The target is the serine/threonine-protein kinase RsbT from the Terrabacteria group, possibly a single domain of it: MENYTQEYNIERNDIANAGTVASLTKRALRKRGLSRDFIKQVTIGVYEAEINVVIHSYGGKVTVNITDDFVEVTFKDVGPGIPSIEQALTKGFSTASSYAIENGFGAGMGLPNIQAVSDEMELTSSEEGTYLHIKFNVNEDCYES

The starting design is a minibinder of 73 residues: MVNFRLFMYEHLDDDMPEEEAVEKFEKNLVKFIAENYKKGRLKKLIKDEKDFKKLTDRKVKQFEEVLKIFSDD

Folding the sequences together gives this model.
């Protein structure tokens, strides 16, 4: 099947549209005949990462690339970055503000959730922005039977 | 900290009607919050019974939004 490539812009604090990239990626995977379990796995990873751009960054871009062999998604935001990537990947670690905690975003659990569902995860961050690349391998078990 | 979103993902079931999924989630959520509170978590969010209800209602609403994103349609 032909490769699928789409690019999306995510605005800071655009909570009303949070989940749009995840939903559109899910639809693209459905059209390719991928299984509900695989689509759920990808959708979790994309949704968690999309929320991070909306809630914890100044906004950014998402690139979705789907081939017969993999799904890869790249998130590149424009700041303010993650102070310690090592700590952010530790379960229970959070730098969330009191306001974020009160609205249900009380844990930096997004990164561990993303890592748990992706086959590959590359994360770099600075004050200029965070780069997150996640990849999901496609094999015969990933298709609808 | 408490991972409410992972708890929500564990309650996604494509074979269950959405109303039934929400009812099951709410029942399990009450227990999940109580267990975490007993372990010393959520103290900033839950100071009395009104806060417990408020948190529960907010998480049920969030689960309904997650269901819409993850639906087959």

The site on the target includes a helical surface carrying I44, Y47 and E48, the basic residues K26, R30, R36 and K40, and a stretch from I101 to N113. The binder meets it with its first and third helices and nearby loops. All structures and binding effects here are computed estimates, untested by experiment.

The first mutant changes L to Q at position 6, R to I at 58 and Q to E at 62. It is predicted to bind far worse than the starting design. Binder L6 and R58 only graze the target, but Q62 hydrogen bonds to the backbone of target N103. Glutamate could not donate such a bond, although the mutant has no reliable placement in which to check this.

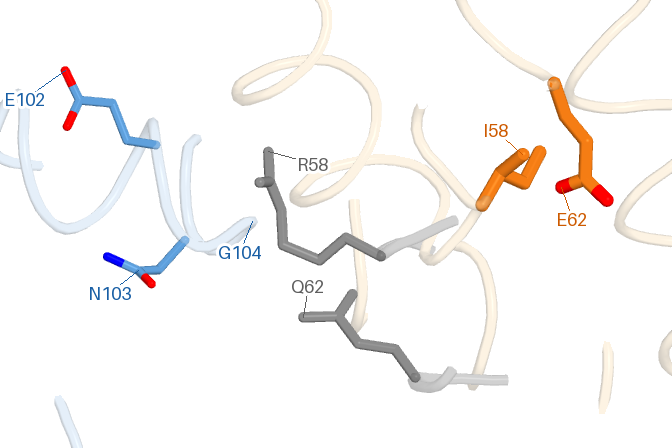
Q62E and R58I, laid onto the earlier pose near target E102, N103 and G104, with old side chains gray, new ones orange and target residues blue. Only one of the repeated predictions is pictured each time, with dashes for its possible hydrogen bonds; only those that persist from model to model count as bonds in the text.

For Y to H at position 9 with L to R at 45, the model expects binding to fall sharply. Binder Y9 lies against target I44, Y47 and E48 and hydrogen bonds to E48, while L45 makes no steady contact. The complex becomes uncertain, perhaps because the shorter histidine cannot fill the tyrosine's place.

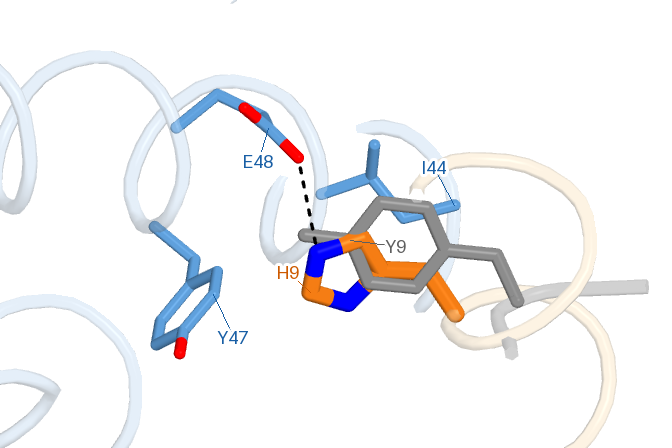
Y9H beside target I44, Y47 and E48.

Changing S to L at position 71 and D to A at 72 seems to strongly disfavor the modeled complex. Position 71 loses its backbone hydrogen bond to target K26, but the backbone of A72 bonds to K26 and R30, and binder D14 gains a salt bridge to target R36. These contacts do not explain so large a drop.

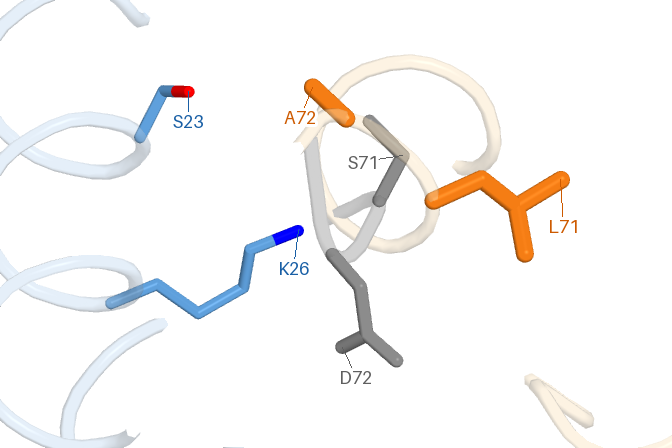
D72A and S71L near target S23 and K26, with the old binder laid onto the new pose.

The next mutant carries L to W at position 12, R to K at 58 and F to I at 70. It is predicted to be much the weaker binder. Binder L12 rests against target K40, and F70 covers target T43 and I44. Added bulk at the former or loss of the ring at the latter could spoil the fit, but no dependable pose emerges.

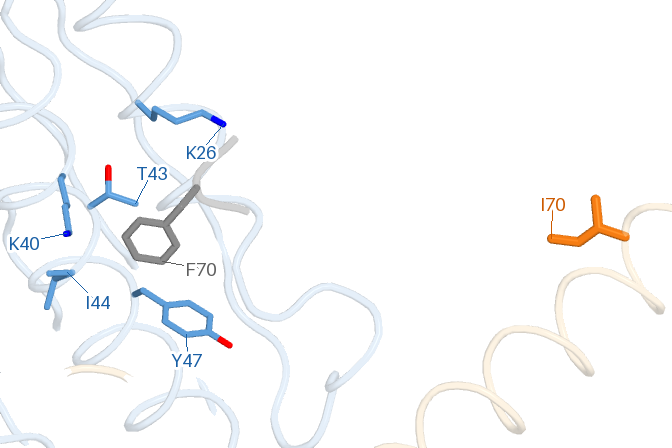
F70I, laid onto the earlier pose among target K26, K40, T43, I44 and Y47.

With Y to F at position 9 and D to N at 72, the binder ends up binding far worse in the prediction. Phenylalanine lacks the hydroxyl that can bond to target E48, and asparagine removes a negative charge near target R30 and R36. Either loss could explain why the model cannot settle on a complex.

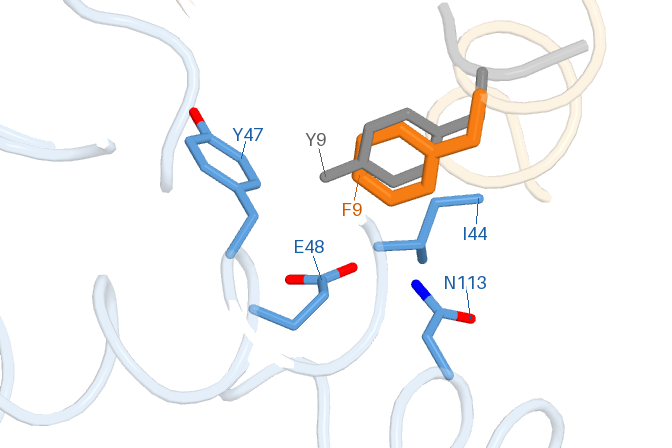
Y9F with target I44, Y47, E48 and N113.

For L to Y at position 12 with R to K at 58, expected binding falls steeply. The leucine's contact with target K40 gives way to an uncertain placement. Both mutants with an aromatic residue at 12 also carry lysine at 58, so crowding near K40 is only one possible cause.

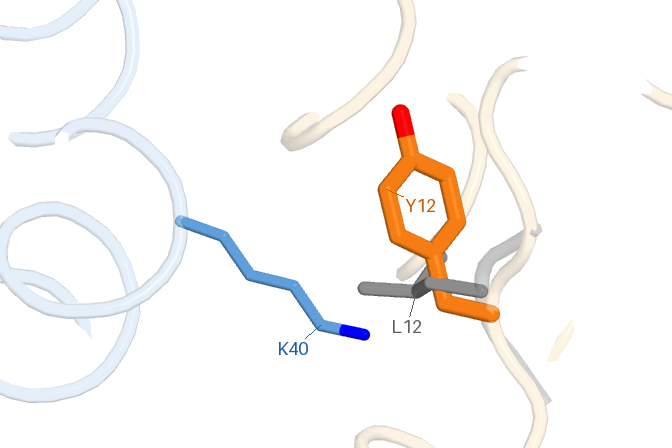
L12Y next to target K40.

Substituting D to E at position 15 and V to E at 66 appears to greatly disfavor the predicted complex. Binder D15 forms a salt bridge with target R36, and V66 lies just within reach of target Y47. No clear pose results. Position 15 keeps its charge, so a carboxylate beside the aromatic ring is a plausible, unproven culprit.

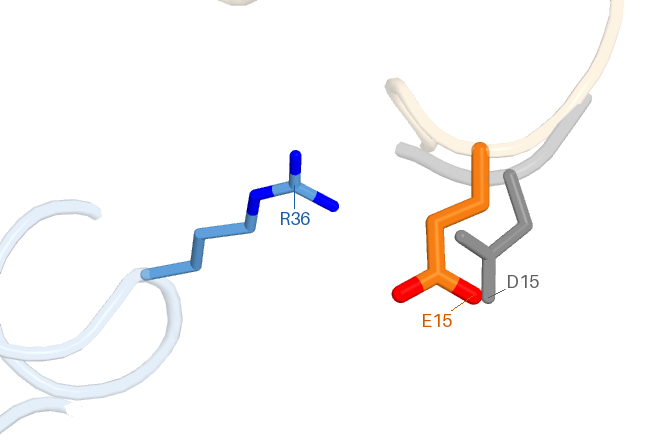
D15E, laid onto the earlier pose beside target R36.

The mutant with R to Y at position 58 and Q to M at 62 is computed to be a far weaker binder. Yet Y58 lies along target E102 to G104 and hydrogen bonds to the N103 backbone, as Q62 did, while M62 meets target G104 and F105. The added contacts leave the loss unexplained, and the starting design remains the running best.

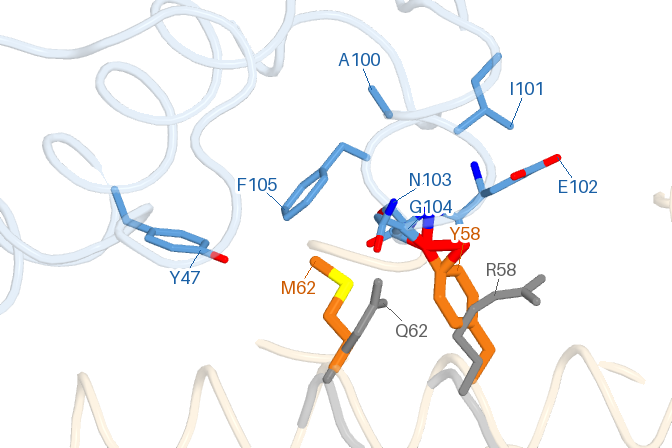
R58Y and Q62M with target Y47 and A100 through F105.

As for M to P at position 1 with V to I at 66, predicted binding improves. The binder's first residue shifts from target G106 to K91 and G92, and its D14 gains a salt bridge to target R36. Isoleucine, one carbon larger than valine, turns a marginal contact with target Y47 into real packing, which may supply part of the gain. Both substitutions enter the running best.

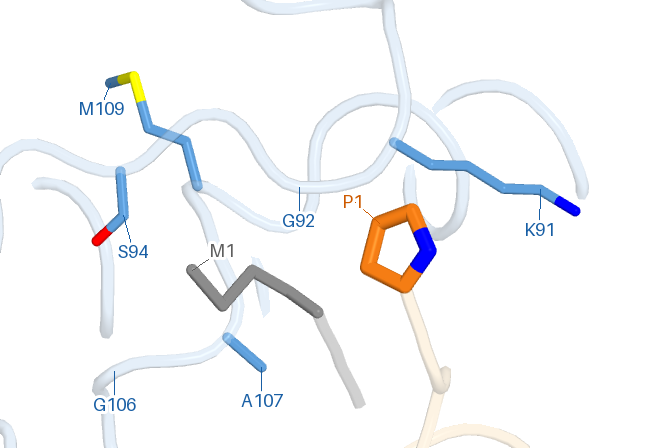
M1P near target K91, G92, S94, G106, A107 and M109.

For Q to M at position 62 with E to H at 65, the model expects binding to rise. Methionine trades a hydrogen bond, now to the target G104 backbone, for nonpolar contact with G104 and F105. Where E65 had no steady partner, histidine nestles against target A18, Y47 and F105 and hydrogen bonds to Y47 and the A18 backbone. Its polar ring seems well suited to this mixed surface. Both are carried forward, although M62 earlier accompanied a loss and so does not guarantee a gain.

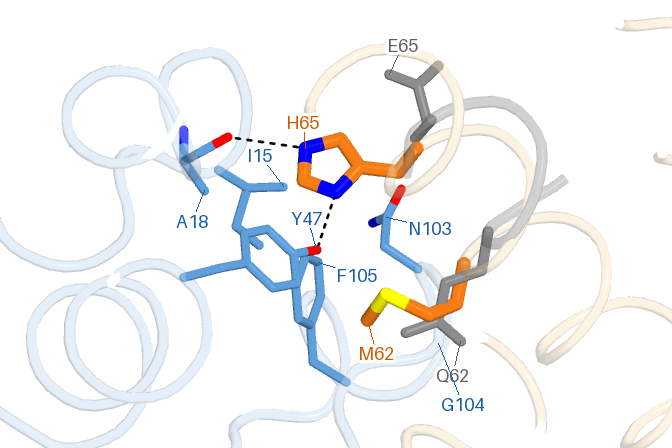
Q62M and E65H among target I15, A18, Y47, N103, G104 and F105.

Relative to the running best, D to E at position 14 with I to A at 69 seems to leave the modeled binding about unchanged. The longer glutamate extends its salt bridging from target R36 to K26 and R30. Alanine keeps contact with target G19 and Y47 but loses S23 and the backbone bond to K26. Gain and loss may cancel, and neither substitution is kept.

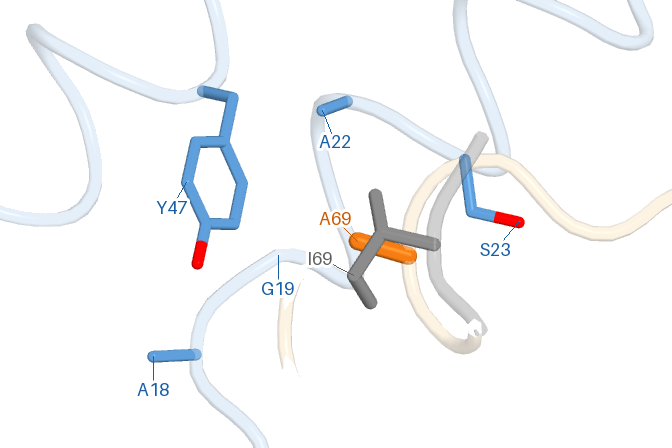
I69A facing target A18, G19, A22, S23 and Y47.

The next mutant has I to L at position 69 and D to K at 73. It is predicted to bind much more weakly. Leucine keeps the isoleucine's packing partners but loses the backbone bond to target K26. Lysine forfeits the salt bridge to target R30 and brings positive charge to a basic patch, a likely source of repulsion.

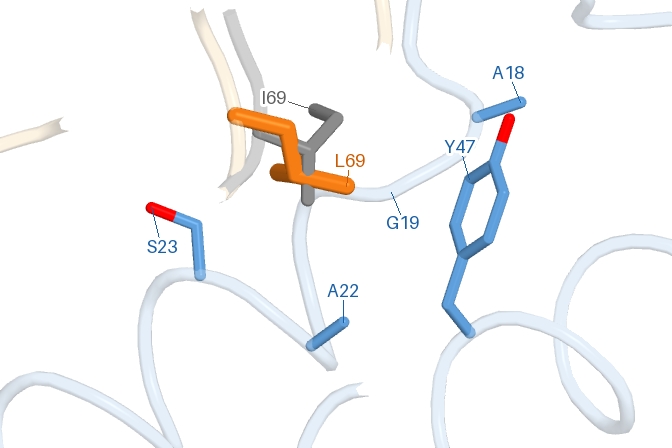
I69L facing target A18, G19, A22, S23 and Y47.

With D to P at position 14, I to V at 69 and S to L at 71, the binder is predicted to bind better. Proline stays against target R36 without the salt bridge, valine preserves contact with target G19, S23 and Y47 and the backbone bond to K26, and position 71 still only brushes K26. The contacts offer no clear reason, though proline might stiffen the binder's loop. All three join the running best.

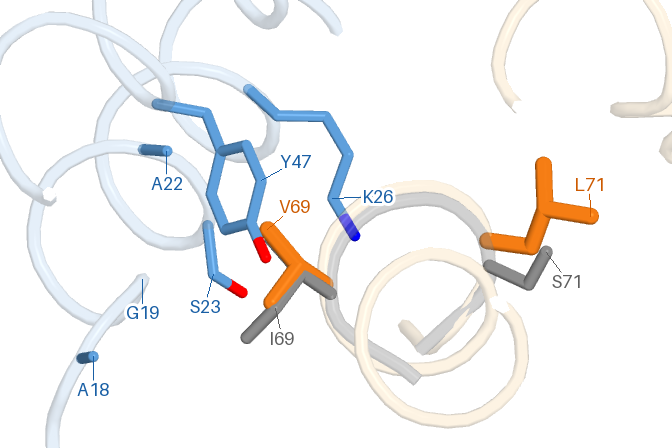
I69V and S71L with target A18, G19, A22, S23, K26 and Y47.

For R to Q at position 58 with V to N at 69, computed binding falls a long way. Glutamine exchanges packing against target I101 for a bond to its backbone and contact with G104. Asparagine retains only target G19, losing S23, Y47 and K26, which suggests that a polar amide suits this spot poorly.

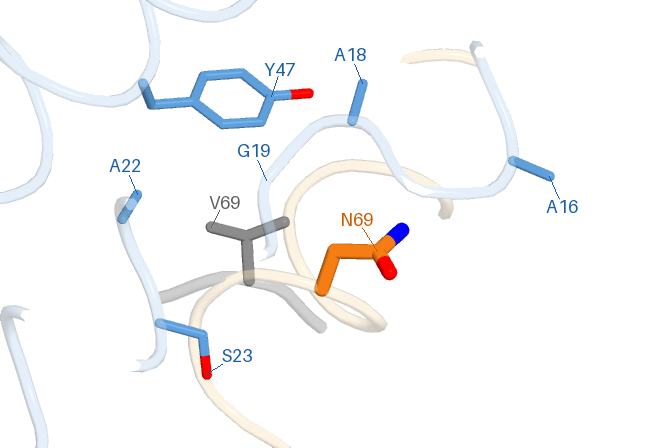
V69N near target A16, A18, G19, A22, S23 and Y47.

Changing R to Q at position 5 and D to E at 72 appears to leave predicted complex formation roughly unaffected. Glutamine still touches target E48 without the salt bridge, so that ion pair may be dispensable. Position 72 bonds to target K26 through its backbone, which glutamate does equally well. The running best stands.

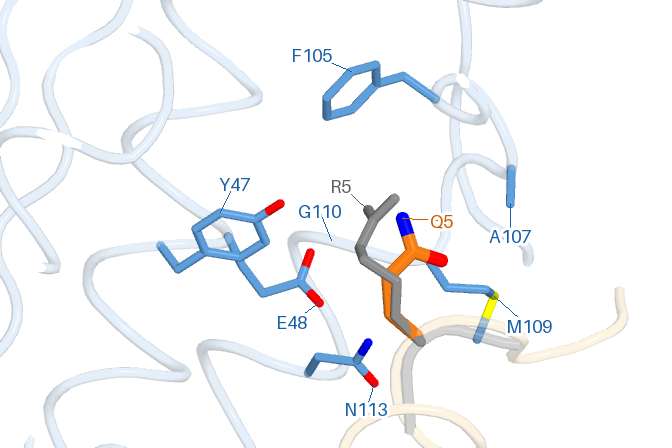
R5Q with target Y47, E48, F105, A107, M109, G110 and N113.

The mutant with D to Y at position 15 and F to A at 70 is expected to be far the weaker binder. Tyrosine gives up the salt bridge to target R36 and only skims D37. Alanine reaches target T43 but no longer I44 or Y47. Either the lost ion pair or the uncovered nonpolar surface could be responsible.

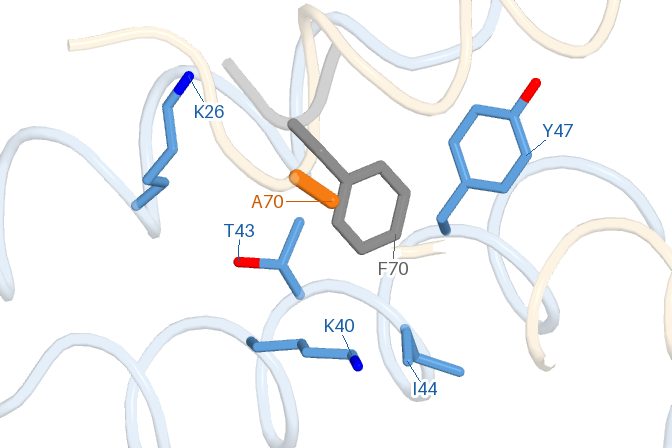
F70A among target K26, K40, T43, I44 and Y47.

As for F to M at position 70 with D to G at 72, modeled binding ends up worse. Methionine reaches the same target residues as the ring, and the glycine backbone bonds to target K26 and R30. However, binder Y9 loses target Y47, and binder D73 loses its salt bridge to R30. Two more flexible residues may hold their neighbors less firmly.

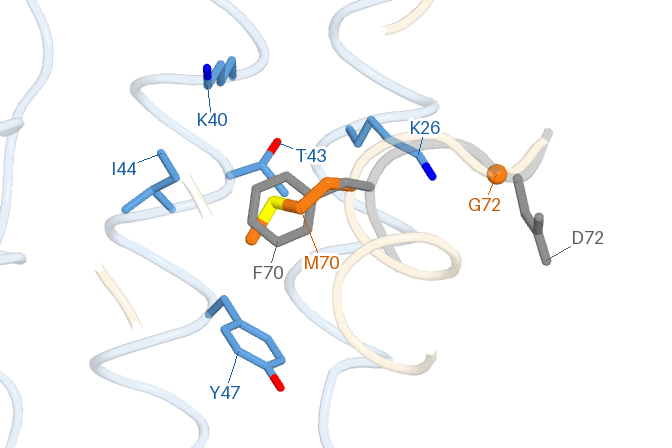
F70M and D72G with target K26, K40, T43, I44 and Y47.

For Y to I at position 9 with M to L at 62, the model expects a severe fall in binding and finds no trustworthy pose. Isoleucine offers neither ring nor hydroxyl to target I44, Y47 and E48, and branched leucine may fit G104 and F105 less well than methionine. Every replacement of Y9 has accompanied a large loss, though none was tested alone.

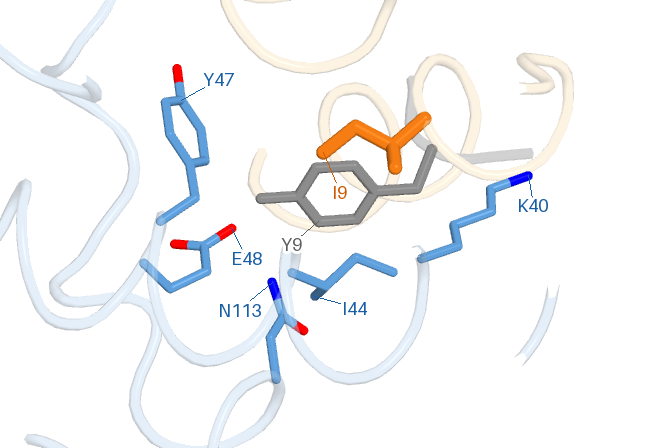
Y9I with target K40, I44, Y47, E48 and N113.

The best design overall carries P1, P14, M62, H65, I66, V69 and L71. It is predicted to bind far better than the start, through a confidently modeled interface: PVNFRLFMYEHLDPDMPEEEAVEKFEKNLVKFIAENYKKGRLKKLIKDEKDFKKLTDRKVKMFEHILKVFLDD

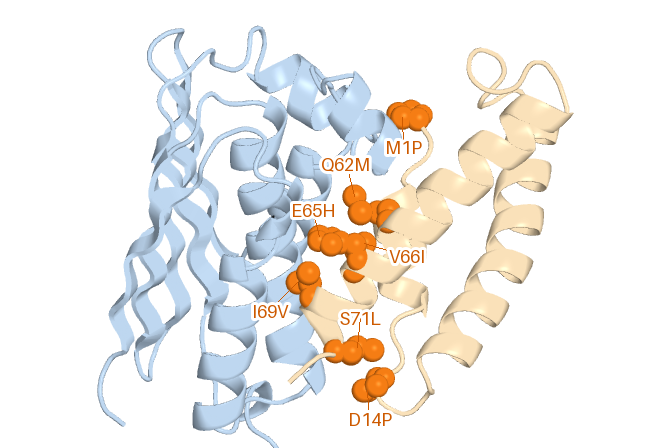
The final complex, with the target pale blue, the binder pale orange and side chains that differ from the start as orange spheres.

Since the substitutions came in groups, each position's preference is an inference. The predictions favor a binder that surrounds target Y47 with a tyrosine at 9 that also bonds to target E48, a hydrogen-bonding histidine at 65, isoleucine at 66, a compact nonpolar residue such as valine at 69, and phenylalanine at 70. At the edges, they favor methionine at 62 against target G104 and F105, and aspartates at 15 and 73 opposite target R36 and R30. The salt bridges from binder positions 5 and 14 appear less necessary. They argue against replacing binder Y9, F70 or R58, putting an aromatic residue at 12, placing a charge at 66 or a polar amide at 69, and presenting positive charge to the target's basic patch.